# Antibody Fv variants against the C-terminal domain of MurT

The target was a MurT C-terminal domain-containing protein from Dysosmobacter sp., annotated as a subunit of the glutamine-hydrolyzing lipid II isoglutaminyl synthase.

Target sequence: MDEGILRIGDALTVHLAFRSIYNVYNILAACAVCHECGVPGAEIAKTIDNYILKNGRMVRFLLGAHHGMLLTSKHENSIAYDTNLRYVRATEDPCTVVVIVDAVSRKYYTSETSWLWDIDFDLLNCEQVGRVFLCGQYASDLAVRLSFTDVPGEKIELHPDIAEACETLKGGGAEDVYVLTCFSDRDKLLAHVEKEAV

Starting antibody Fv: VH: EVQLVESGGGLVKPGGSLKLSCAASGFSFSFKRFSWVRQTPEKRLEWVAMIHKLDEWIYYPDSVKGRFTISRDNAKNTLYLQMSSLRSEDTAMYYCARIDMREPRLYWGQGTLVTVSS VL: DIQMTQSPASQSASLGESVTITCLASQTVGNSFAWYQQKPGKSPQLLIYAANKLKDGVPSRFSGSGSGTKFSFKISSLQAEDFVSYYCQQLGGFSITFGGGTKLEIK

In silico complex, binder last:
């Protein structure tokens, strides 16, 4: 699986935003069955892309001179985060990545942040990612997690206060900004950004 | 090597329409930003359209907004500029440009001449 | 829109002299800023990117400086081929703005 894109032979390419390894296998099986039954690969890919768009997982915004894309996961889902990281990695333009973990609603789990260790944050180790902002109440947990990756430490900035992180970004630069959040945290970022160019 | 080859320029009467094409090669087209930039007879350089990667943001200056439309066909590696309601002040050499934010800089084509006159 | 005010519009100079061209931006553009040379009949050619970085293969007599709103471009020890036109450019996320140009003429 490359760049958040799932390839099935030469004829079928789909985008994935699903949360678990089971979802990937289920999609592969469904695509294979549809393909064997004669459904065109382009039609299959369009249907999956439409599902991703209708779930509101990608939100465009403007922050100062930055074009922003907020890439949300419905909940703490390592597959969804990996998919979003691969989307970022597919771009060539310089970018800043912002990872927000502010609220966790996990009374059913023994650790509020253990799921961070299932995310492939090494995907951020690429030339176009110039800075990584770690934000929210669990920003320090994110910093510990990233310390076990090959992401250069000089690219990593700790900004627990989301409003302060936004003001820092407004202060300079025009690189693309990608924000990775759970759905519950997305409005905390969107409160500080614009939807349209001024 | 980045190559951009414009076509579709020519003579057109005021109020007319013209569609410019830009064939791109030597790089991956789908994840790039593009612009059309014109040079007037007075040698002034002006952008007239910009398209962000994946067609999510498109921008125009006020002088052409509503009259010009930038678009792209990723399958054909081709950028377009649809011009309508053309005016004499639109007379210029039109350049296709790839925007590279890494340096940053523009990569320029050779240009195609558009002349708007009665 | 960001306005770029480039000065002077023309400059006469002799071989071996130094010249400085300036651009003022109506608002801060950081270092997303470039200088181009344009020879007659050709498209503009990059000389300096990121305000002060020389493109590979460009002679060291060319230099750039500045940040924010004020940018300078200098040619030390003018050569015959340098008497052409020069443009500054900001490259933003919402627009691309050029200076009005400077034509350098031999005295």
């Amino acid at each position: 699986m490359d760049e958040g894109i799932l390839r099935i032979g030469d004829a079928l390419t789909v985008h994935l935003a699903f949360r678990s390894i089971y979802n990937v296998y289920n999609i592969l099986a469904a695509c294979a069955v549809c393909h064997e039954c004669g459904v065109p690969g382009a039609e299959i890919a369009k249907t999956i892309d439409n599902y991703i768009l209708k779930n509101g997982r990608m939100v465009r915004f403007l922050l100062g001179a930055h074009h922003g894309m907020l890439l949300t996961s419905k909940h703490e889902n390592s597959i969804a985060y990996d998919t979003n990281l691969r989307y970022v990695r597919a771009t060539e333009d310089p970018c800043t990545v912002v990872v927000i973990v502010d609220a966790v609603s996990r009374k059913y789990y023994t650790s509020e942040t253990s799921w961070l260790w299932d995310i492939d944050f090494d995907l951020l180790n690429c030339e176009q990612v110039g800075r990584v902002f770690l934000c929210g109440q669990y920003a320090s947990d994110l910093a510990v997690r990233l310390s076990f990756t090959d992401v250069p430490g000089e690219k990593i900035e700790l900004h627990p206060d989301i409003a302060e992180a936004c003001e820092t970004l407004k202060g300079g630069g025009a690189e693309d900004v990608y924000v990775l959040t759970c759905f519950s945290d997305r409005d905390k970022l969107l409160a500080h950004v614009e939807k349209e160019a001024v | 090597e980045v190559q951009l080859v414009e076509s579709g320029g020519g003579l057109v009467k005021p109020g007319g329409s013209l569609k410019l094409s830009c064939a791109a090669s030597g790089f991956s087209f789908s994840f790039k930003r593009f612009s059309w930039v014109r040079q007037t007879p007075e040698k002034r350089l002006e952008w007239v359209a910009m398209i962000h990667k994946l067609d999510e943001w498109i921008y125009y200056p006020d002088s052409v907004k509503g009259r010009f439309t930038i678009s792209r066909d990723n399958a054909k590696n081709t950028l377009y500029l649809q011009m309508s309601s053309l005016r004499s002040e639109d007379t210029a050499m039109y350049y296709c440009a790839r925007i590279d934010m890494r340096e940053p800089r523009l990569y320029w084509g050779q240009g195609t001449l558009v002349t708007v006159s009665s | 829109d960001i306005q770029m005010t480039q000065s002077p519009a023309s400059q006469s100079a002799s071989l071996g002299e130094s010249v400085t061209i300036t651009c003022l931006a109506s608002q801060t553009v950081g270092n997303s800023f470039a200088w181009y040379q344009q020879k007659p009949g050709k498209s503009p050619q990059l000389l300096i990117y990121a305000a002060n970085k020389l493109k590979d293969g460009v002679p060291s007599r060319f230099s750039g400086s500045g940040s924010g709103t004020k940018f300078s471009f200098k040619i030390s020890s003018l050569q015959a081929e340098d008497f052409v036109s020069y443009y500054c450019q900001q490259l933003g996320g919402f627009s691309i703005t050029f200076g009005g140009g400077t034509k350098l003429e031999i005295k």

The site comprised strand residues (Arg60, Leu62, His67, Asp176, Tyr178), a helix bearing Tyr87 and Ala90, and neighbouring loops, one carrying the acidic pair Glu92 and Asp93. Binder residues are prefixed HC (heavy chain) or LC (light chain) and numbered sequentially along each chain; unprefixed residues belong to the target. Each variant was compared with the best design at that point, termed the parent sequence. All structures and outcomes were computed, and none was tested experimentally.

## HC p.Lys53Arg + HC p.Leu54Lys + HC p.Tyr59Leu + LC p.Gly93Phe

In CDR-H2, HC Lys53 lay against Thr91, formed salt bridges with Asp93 and Asp176, and hydrogen-bonded to Tyr178, while HC Leu54 touched Tyr87. HC Tyr59 and the backbone of LC Gly93 hydrogen-bonded to His67. Replacing them together was predicted to destabilize the complex severely. No reliable binding mode emerged, and no single change could be blamed.

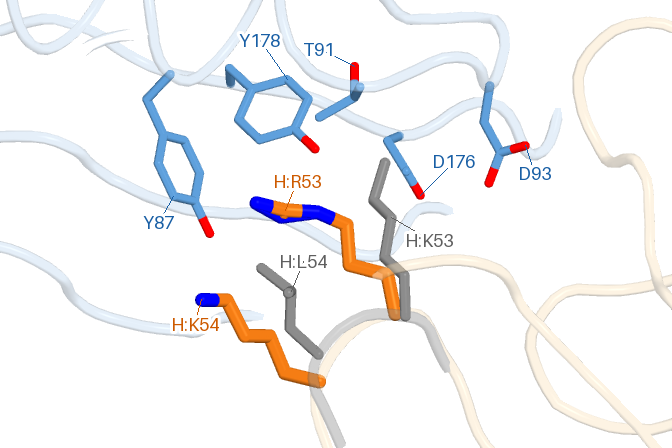
HC p.Lys53Arg + HC p.Leu54Lys on the parent's pose near Tyr87, Asp93 and Asp176, with old side chains gray, new ones orange and target residues blue. Dashes in these pictures mark polar contacts in a single prediction; the discussion ignores those that don't recur across predictions.

## HC p.Ser28Thr

HC Ser28, in CDR-H1, had no persistent contact with the target. The threonine variant scored above the starting design and became the parent sequence. HC Thr28 also stayed clear of the target, but HC Phe31 gained a contact with Tyr87. The β-branched side chain may have influenced the loop's conformation, although the contacts did not establish this.

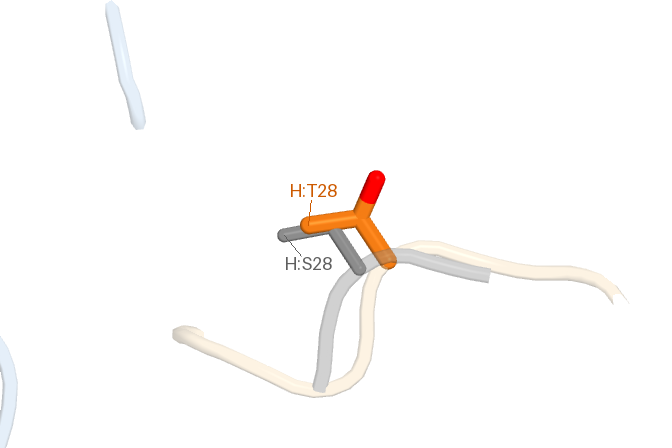
HC p.Ser28Thr, with the old binder overlaid on the new pose and no target residue close enough to draw.

## HC p.Lys53Arg

This change kept the positive charge with which HC Lys53 engaged Asp93 and Asp176, but lengthened the side chain. It was predicted to diminish binding sharply, and the Fv could not be placed with confidence. In this parent sequence, the broad guanidinium group may have fitted poorly where the compact lysine amine had sat.

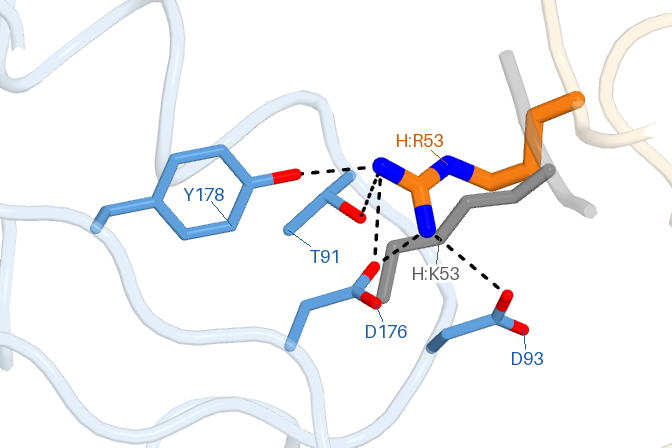
HC p.Lys53Arg near Thr91, Asp93, Asp176 and Tyr178.

## LC p.Phe94Ser

LC Phe94, in CDR-L3, rested against Leu62, Ala65 and His67. Serine was expected to reduce affinity greatly and left the docking uncertain. A small polar side chain probably could not cover this largely nonpolar patch.

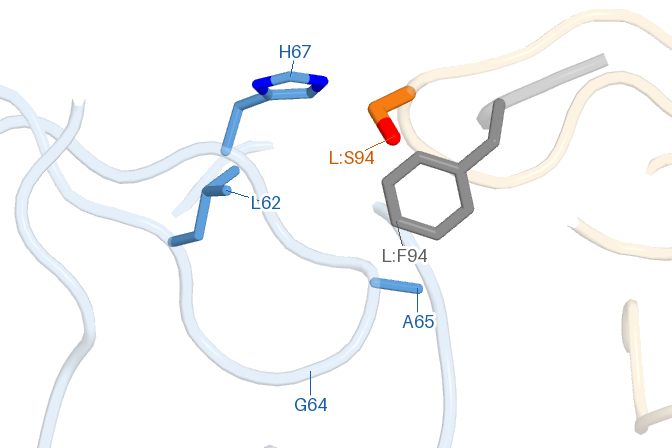
LC p.Phe94Ser near Leu62, Gly64, Ala65 and His67.

## HC p.Lys53Ser

Serine removed both the charge and the reach that let HC Lys53 contact Asp93, Asp176 and Tyr178. The variant scored far below the parent sequence, without a dependable pose. Since arginine had also fared badly, this arrangement of the interface seemed to require lysine's shape as well as its charge.

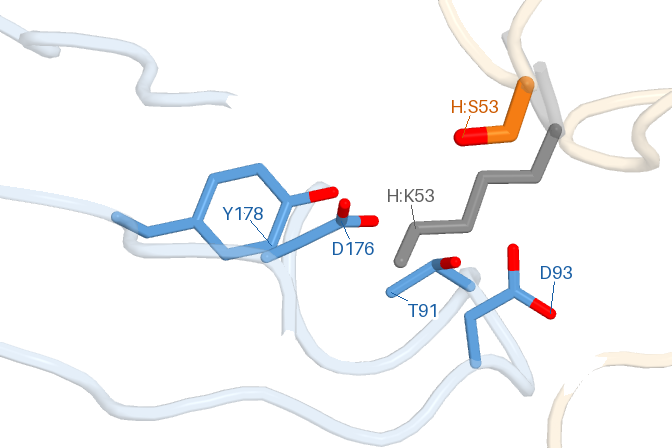
HC p.Lys53Ser beside Thr91, Asp93, Asp176 and Tyr178.

## HC p.Phe31Asn + HC p.Asp55His + HC p.Glu56Asn + HC p.Arg102Glu

HC Phe31 lay against Tyr87 and Ala90, and HC Asp55 only grazed Arg60. HC Glu56 touched Arg60 and Met69, with a backbone hydrogen bond to the former. In CDR-H3, HC Arg102 contacted Pro94 and formed a salt bridge with Glu92. The combination was predicted to destabilize the complex markedly, and its geometry was unresolved. Placing glutamate near Glu92 may have caused repulsion, but that effect was not isolated.

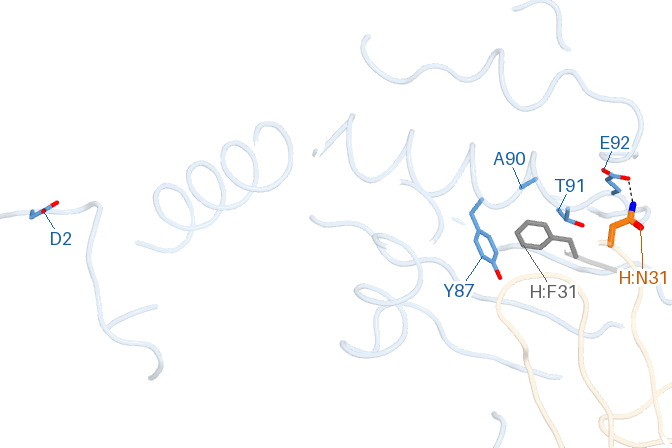
HC p.Phe31Asn near Tyr87, Ala90, Thr91 and Glu92.

## HC p.Arg102Ser

Here HC Arg102, which lay along Glu92 and Pro94 and paired with the Glu92 carboxylate, was changed alone. The variant scored below the parent sequence and gave no trustworthy pose. Serine presumably lacked the length and charge to engage this acidic loop.

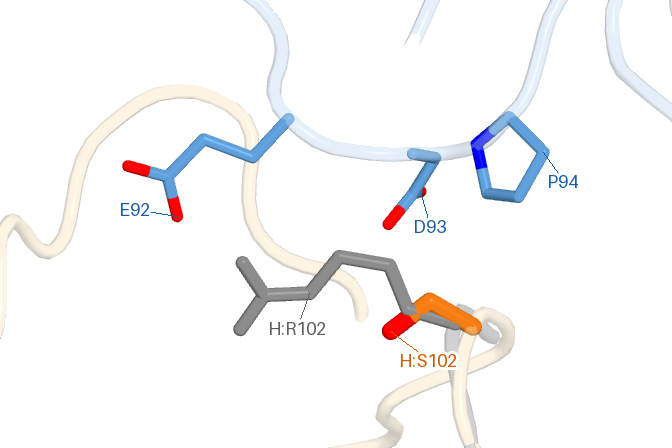
HC p.Arg102Ser, overlaid on the parent's pose beside Glu92, Asp93 and Pro94.

## HC p.Phe31Leu + HC p.Leu54Gln + HC p.Asp55Leu + LC p.Phe94Gly

HC Phe31 and HC Leu54 both touched Tyr87, HC Asp55 brushed Arg60, and LC Phe94 covered Leu62, Ala65 and His67. These changes were together expected to reduce affinity, and no well-defined complex resulted. Loss of the LC Phe94 ring was a plausible contributor, given the earlier serine variant.

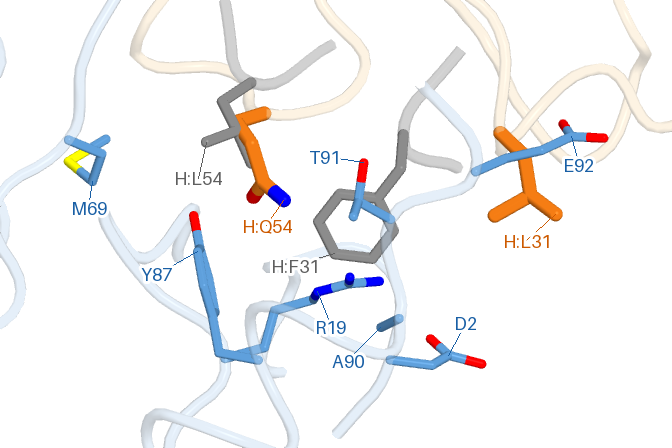
HC p.Leu54Gln + HC p.Phe31Leu near Met69, Tyr87, Ala90 and Glu92.

## HC p.Tyr59Leu

HC Tyr59 both leaned against His67 and hydrogen-bonded to it. Leucine was predicted to diminish binding substantially, leaving the orientation of the Fv unsettled. It offered neither an aromatic face nor a hydroxyl group, and either loss could have mattered.

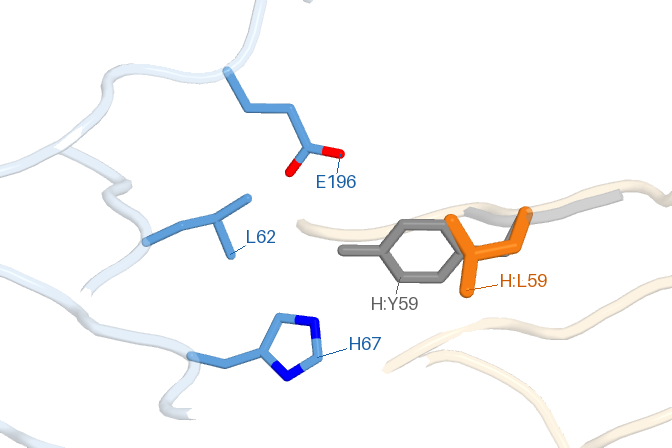
HC p.Tyr59Leu, overlaid on the parent's pose near Leu62, His67 and Glu196.

## HC p.Ser30Arg + HC p.Trp57Leu + HC p.Tyr59Phe + LC p.Phe94Ala

HC Ser30 made no lasting contact, whereas HC Trp57 spread across Arg60, Phe61, Leu62, His67 and Glu196. HC Tyr59 and LC Phe94 also met His67. The variant scored far below the parent sequence, with no credible placement. Stripping rings and a hydroxyl from around His67 was a likely cause, although the individual contributions could not be separated.

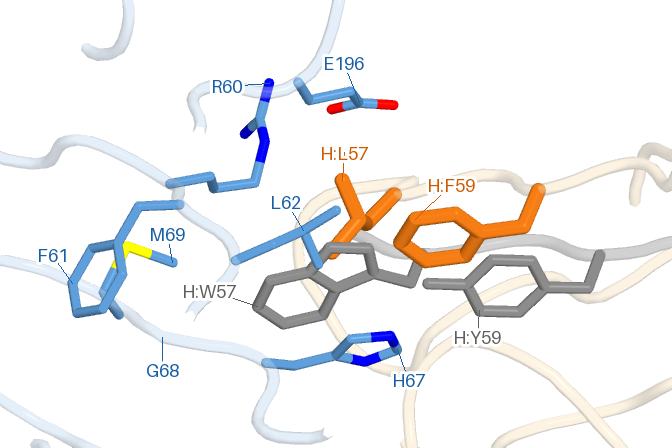
HC p.Trp57Leu + HC p.Tyr59Phe near Arg60, Leu62, His67 and Glu196.

## HC p.Lys53Arg + HC p.Leu54Tyr + HC p.Arg102Leu + LC p.Phe94His

These changes affected the salt bridges of HC Lys53 (Asp93, Asp176) and HC Arg102 (Glu92), along with the contacts of HC Leu54 at Tyr87 and LC Phe94 around Leu62. They were predicted to destabilize the complex, and the docking was again indeterminate. All but HC Leu54 had already proved sensitive when changed alone, so several losses may have combined.

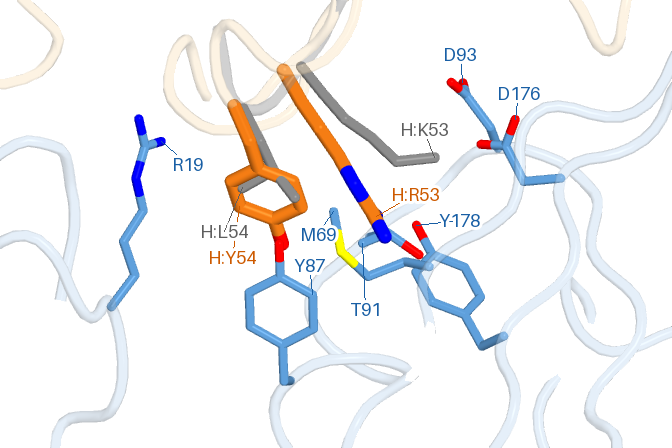
HC p.Lys53Arg + HC p.Leu54Tyr, overlaid on the parent's pose near Tyr87, Asp93, Asp176 and Tyr178.

## HC p.Lys32Arg + HC p.Lys53Arg + HC p.Met101Leu + LC p.Gly92Tyr

HC Lys32 formed a salt bridge with Glu92, HC Lys53 bridged Asp93 and Asp176, and HC Met101 touched Asp93. LC Gly92 had no consistent contact. This set was predicted to boost binding greatly and was carried forward whole as the parent sequence.

The pose shifted. HC Arg32 paired with both Glu92 and Asp93, while HC Arg53 gave up the salt bridges at its position and hydrogen-bonded to Tyr87 and Tyr178. HC Leu101 lay against Asp93 and Pro94. LC Tyr92 reached Ala65, Gly173 and Ala174, hydrogen-bonding to the Gly173 backbone. Elsewhere, HC Leu54 met Met69 and LC Phe94 met His66, whereas HC Phe31 left Tyr87 and HC Glu56 lost its Met69 contact and its backbone bond to Arg60.

HC p.Lys53Arg, unfavourable alone, was thus accommodated, perhaps because HC Arg32 now engaged Asp93 in the shifted pose. The tyrosine added contact surface that glycine could not supply, but no change could be credited individually.

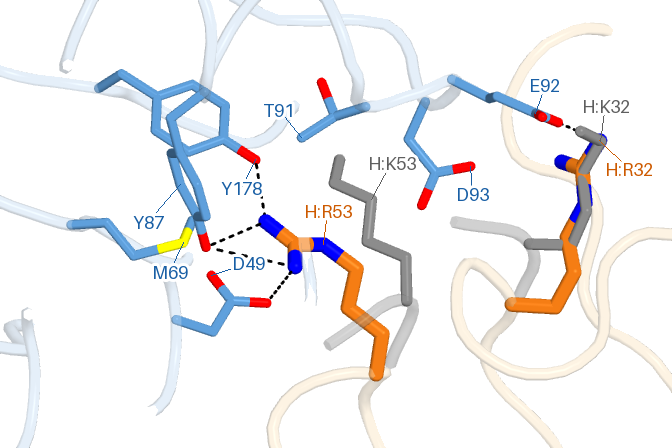
HC p.Lys53Arg + HC p.Lys32Arg near Tyr87, Glu92, Asp93 and Tyr178.

## HC p.Arg33Tyr + HC p.Leu54Trp + HC p.Glu56Tyr + LC p.Tyr92Ile

HC Arg33 formed salt bridges with Asp93 and Asp176, HC Leu54 touched Met69, and HC Glu56 paired with Arg60. LC Tyr92 contacted Ala65, Gly173 and Ala174. The variant was expected to reduce affinity considerably and was discarded.

In another shifted pose, HC Tyr33 touched Asp93 and hydrogen-bonded to Asp176. HC Trp54 spread from His67 to Tyr178, and HC Tyr56 reached Glu196 and Ala197, but LC Ile92 held no stable contact. The added aromatic surface, even with a new salt bridge from HC Arg53 to Asp176, apparently did not compensate for the lost charge pairs and the vacated Gly173 loop.

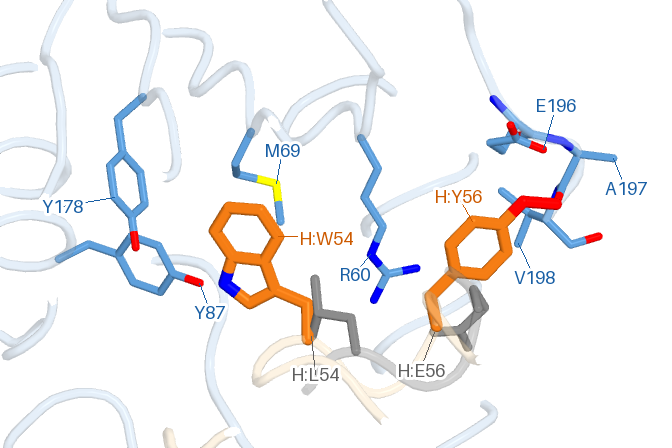
HC p.Leu54Trp + HC p.Glu56Tyr near Arg60, Met69, Tyr178 and Glu196.

## HC p.Phe31Leu

In the parent sequence, HC Phe31 now rested against Glu92. Leucine was predicted to stabilize the complex and was adopted into the parent sequence. HC Leu31 kept the Glu92 contact, and LC Phe94 lost its contact with His66. The contacts did not explain the gain, although a smaller nonpolar side chain may have fitted more easily.

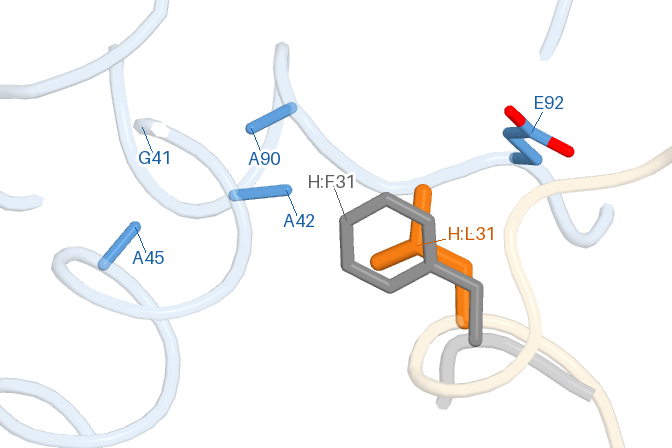
HC p.Phe31Leu near Ala42, Ala90 and Glu92.

## LC p.Phe94Leu

LC Phe94 spanned Leu62, Gly64, Ala65 and His67. The leucine variant scored below the parent sequence and was not kept. LC Leu94 retained only His67, and LC Tyr92 lost Ala65. Taken with the serine variant, this suggested that the patch needed the breadth of the phenyl ring as well as its hydrophobicity.

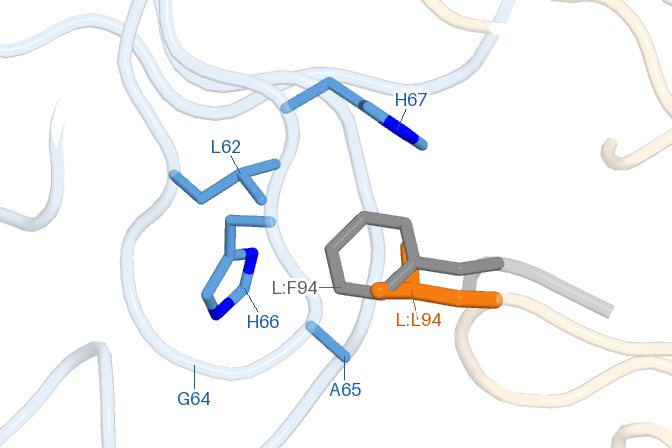
LC p.Phe94Leu beside Leu62, Gly64, Ala65, His66 and His67.

## HC p.Leu31His

HC Leu31 lay against Glu92. Histidine was predicted to diminish binding strongly, so leucine was retained. HC His31 kept that contact and hydrogen-bonded to the Ala90 backbone. However, despite some added packing elsewhere, HC Arg32 lost its salt bridge with Asp93, HC Arg53 its bond to Tyr87, and HC Trp57 its contact with Met69. The polar ring may have gained its hydrogen bond by drawing its neighbours out of position.

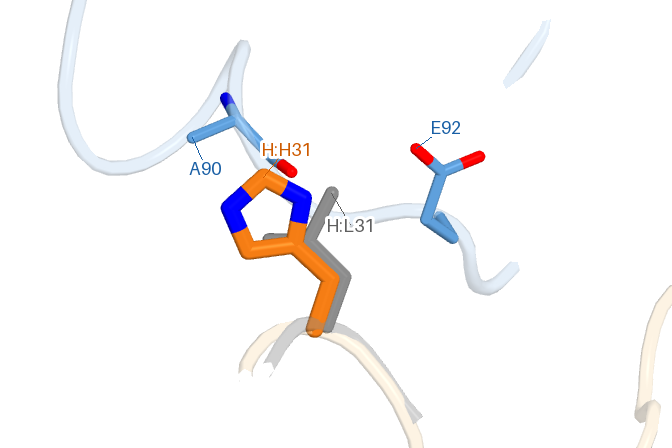
HC p.Leu31His near Ala90 and Glu92, with the old binder overlaid on the new pose.

## The resulting design and the preferences of the site

The best design carried HC p.Ser28Thr + HC p.Phe31Leu + HC p.Lys32Arg + HC p.Lys53Arg + HC p.Met101Leu + LC p.Gly92Tyr. It scored far above the starting design, and its interface was predicted with confidence.

Final sequence: VH: EVQLVESGGGLVKPGGSLKLSCAASGFTFSLRRFSWVRQTPEKRLEWVAMIHRLDEWIYYPDSVKGRFTISRDNAKNTLYLQMSSLRSEDTAMYYCARIDLREPRLYWGQGTLVTVSS VL: DIQMTQSPASQSASLGESVTITCLASQTVGNSFAWYQQKPGKSPQLLIYAANKLKDGVPSRFSGSGSGTKFSFKISSLQAEDFVSYYCQQLYGFSITFGGGTKLEIK

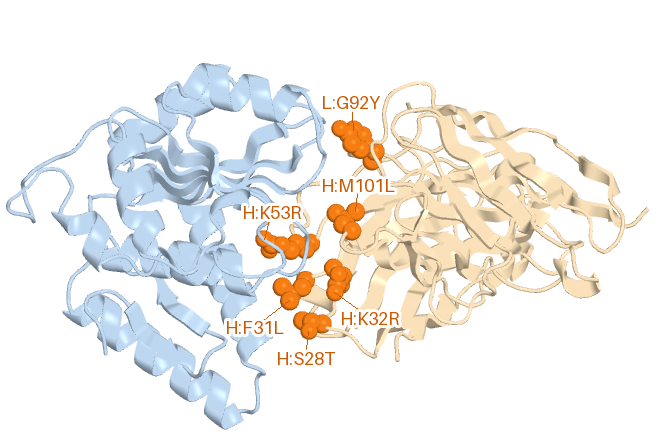
The whole final complex, with the target pale blue, the binder pale orange and side chains differing from the start as orange spheres.

The predictions favoured an aromatic cluster around Leu62 and His67, formed by HC Trp57, HC Tyr59 and LC Phe94, with single changes supporting the latter two. They also favoured long basic side chains toward Glu92, Asp93 and Asp176, supplied by HC Arg32 and HC Arg33, with HC Arg102 alongside Pro94. HC position 53 depended on context: lysine was preferred in the early pose, while arginine, bonded to Tyr87 and Tyr178, succeeded only together with HC Arg32, HC Leu101 and LC Tyr92, which extended the interface to the Gly173 loop. Leucine suited HC position 31 in that pose, and threonine was preferred at HC position 28.

The predictions disfavoured smaller or non-aromatic replacements around His67, serine at HC positions 53 and 102, and histidine at HC position 31. They also argued against adding bulk or a new hydrogen bond at the expense of the salt bridges to the target's acidic residues.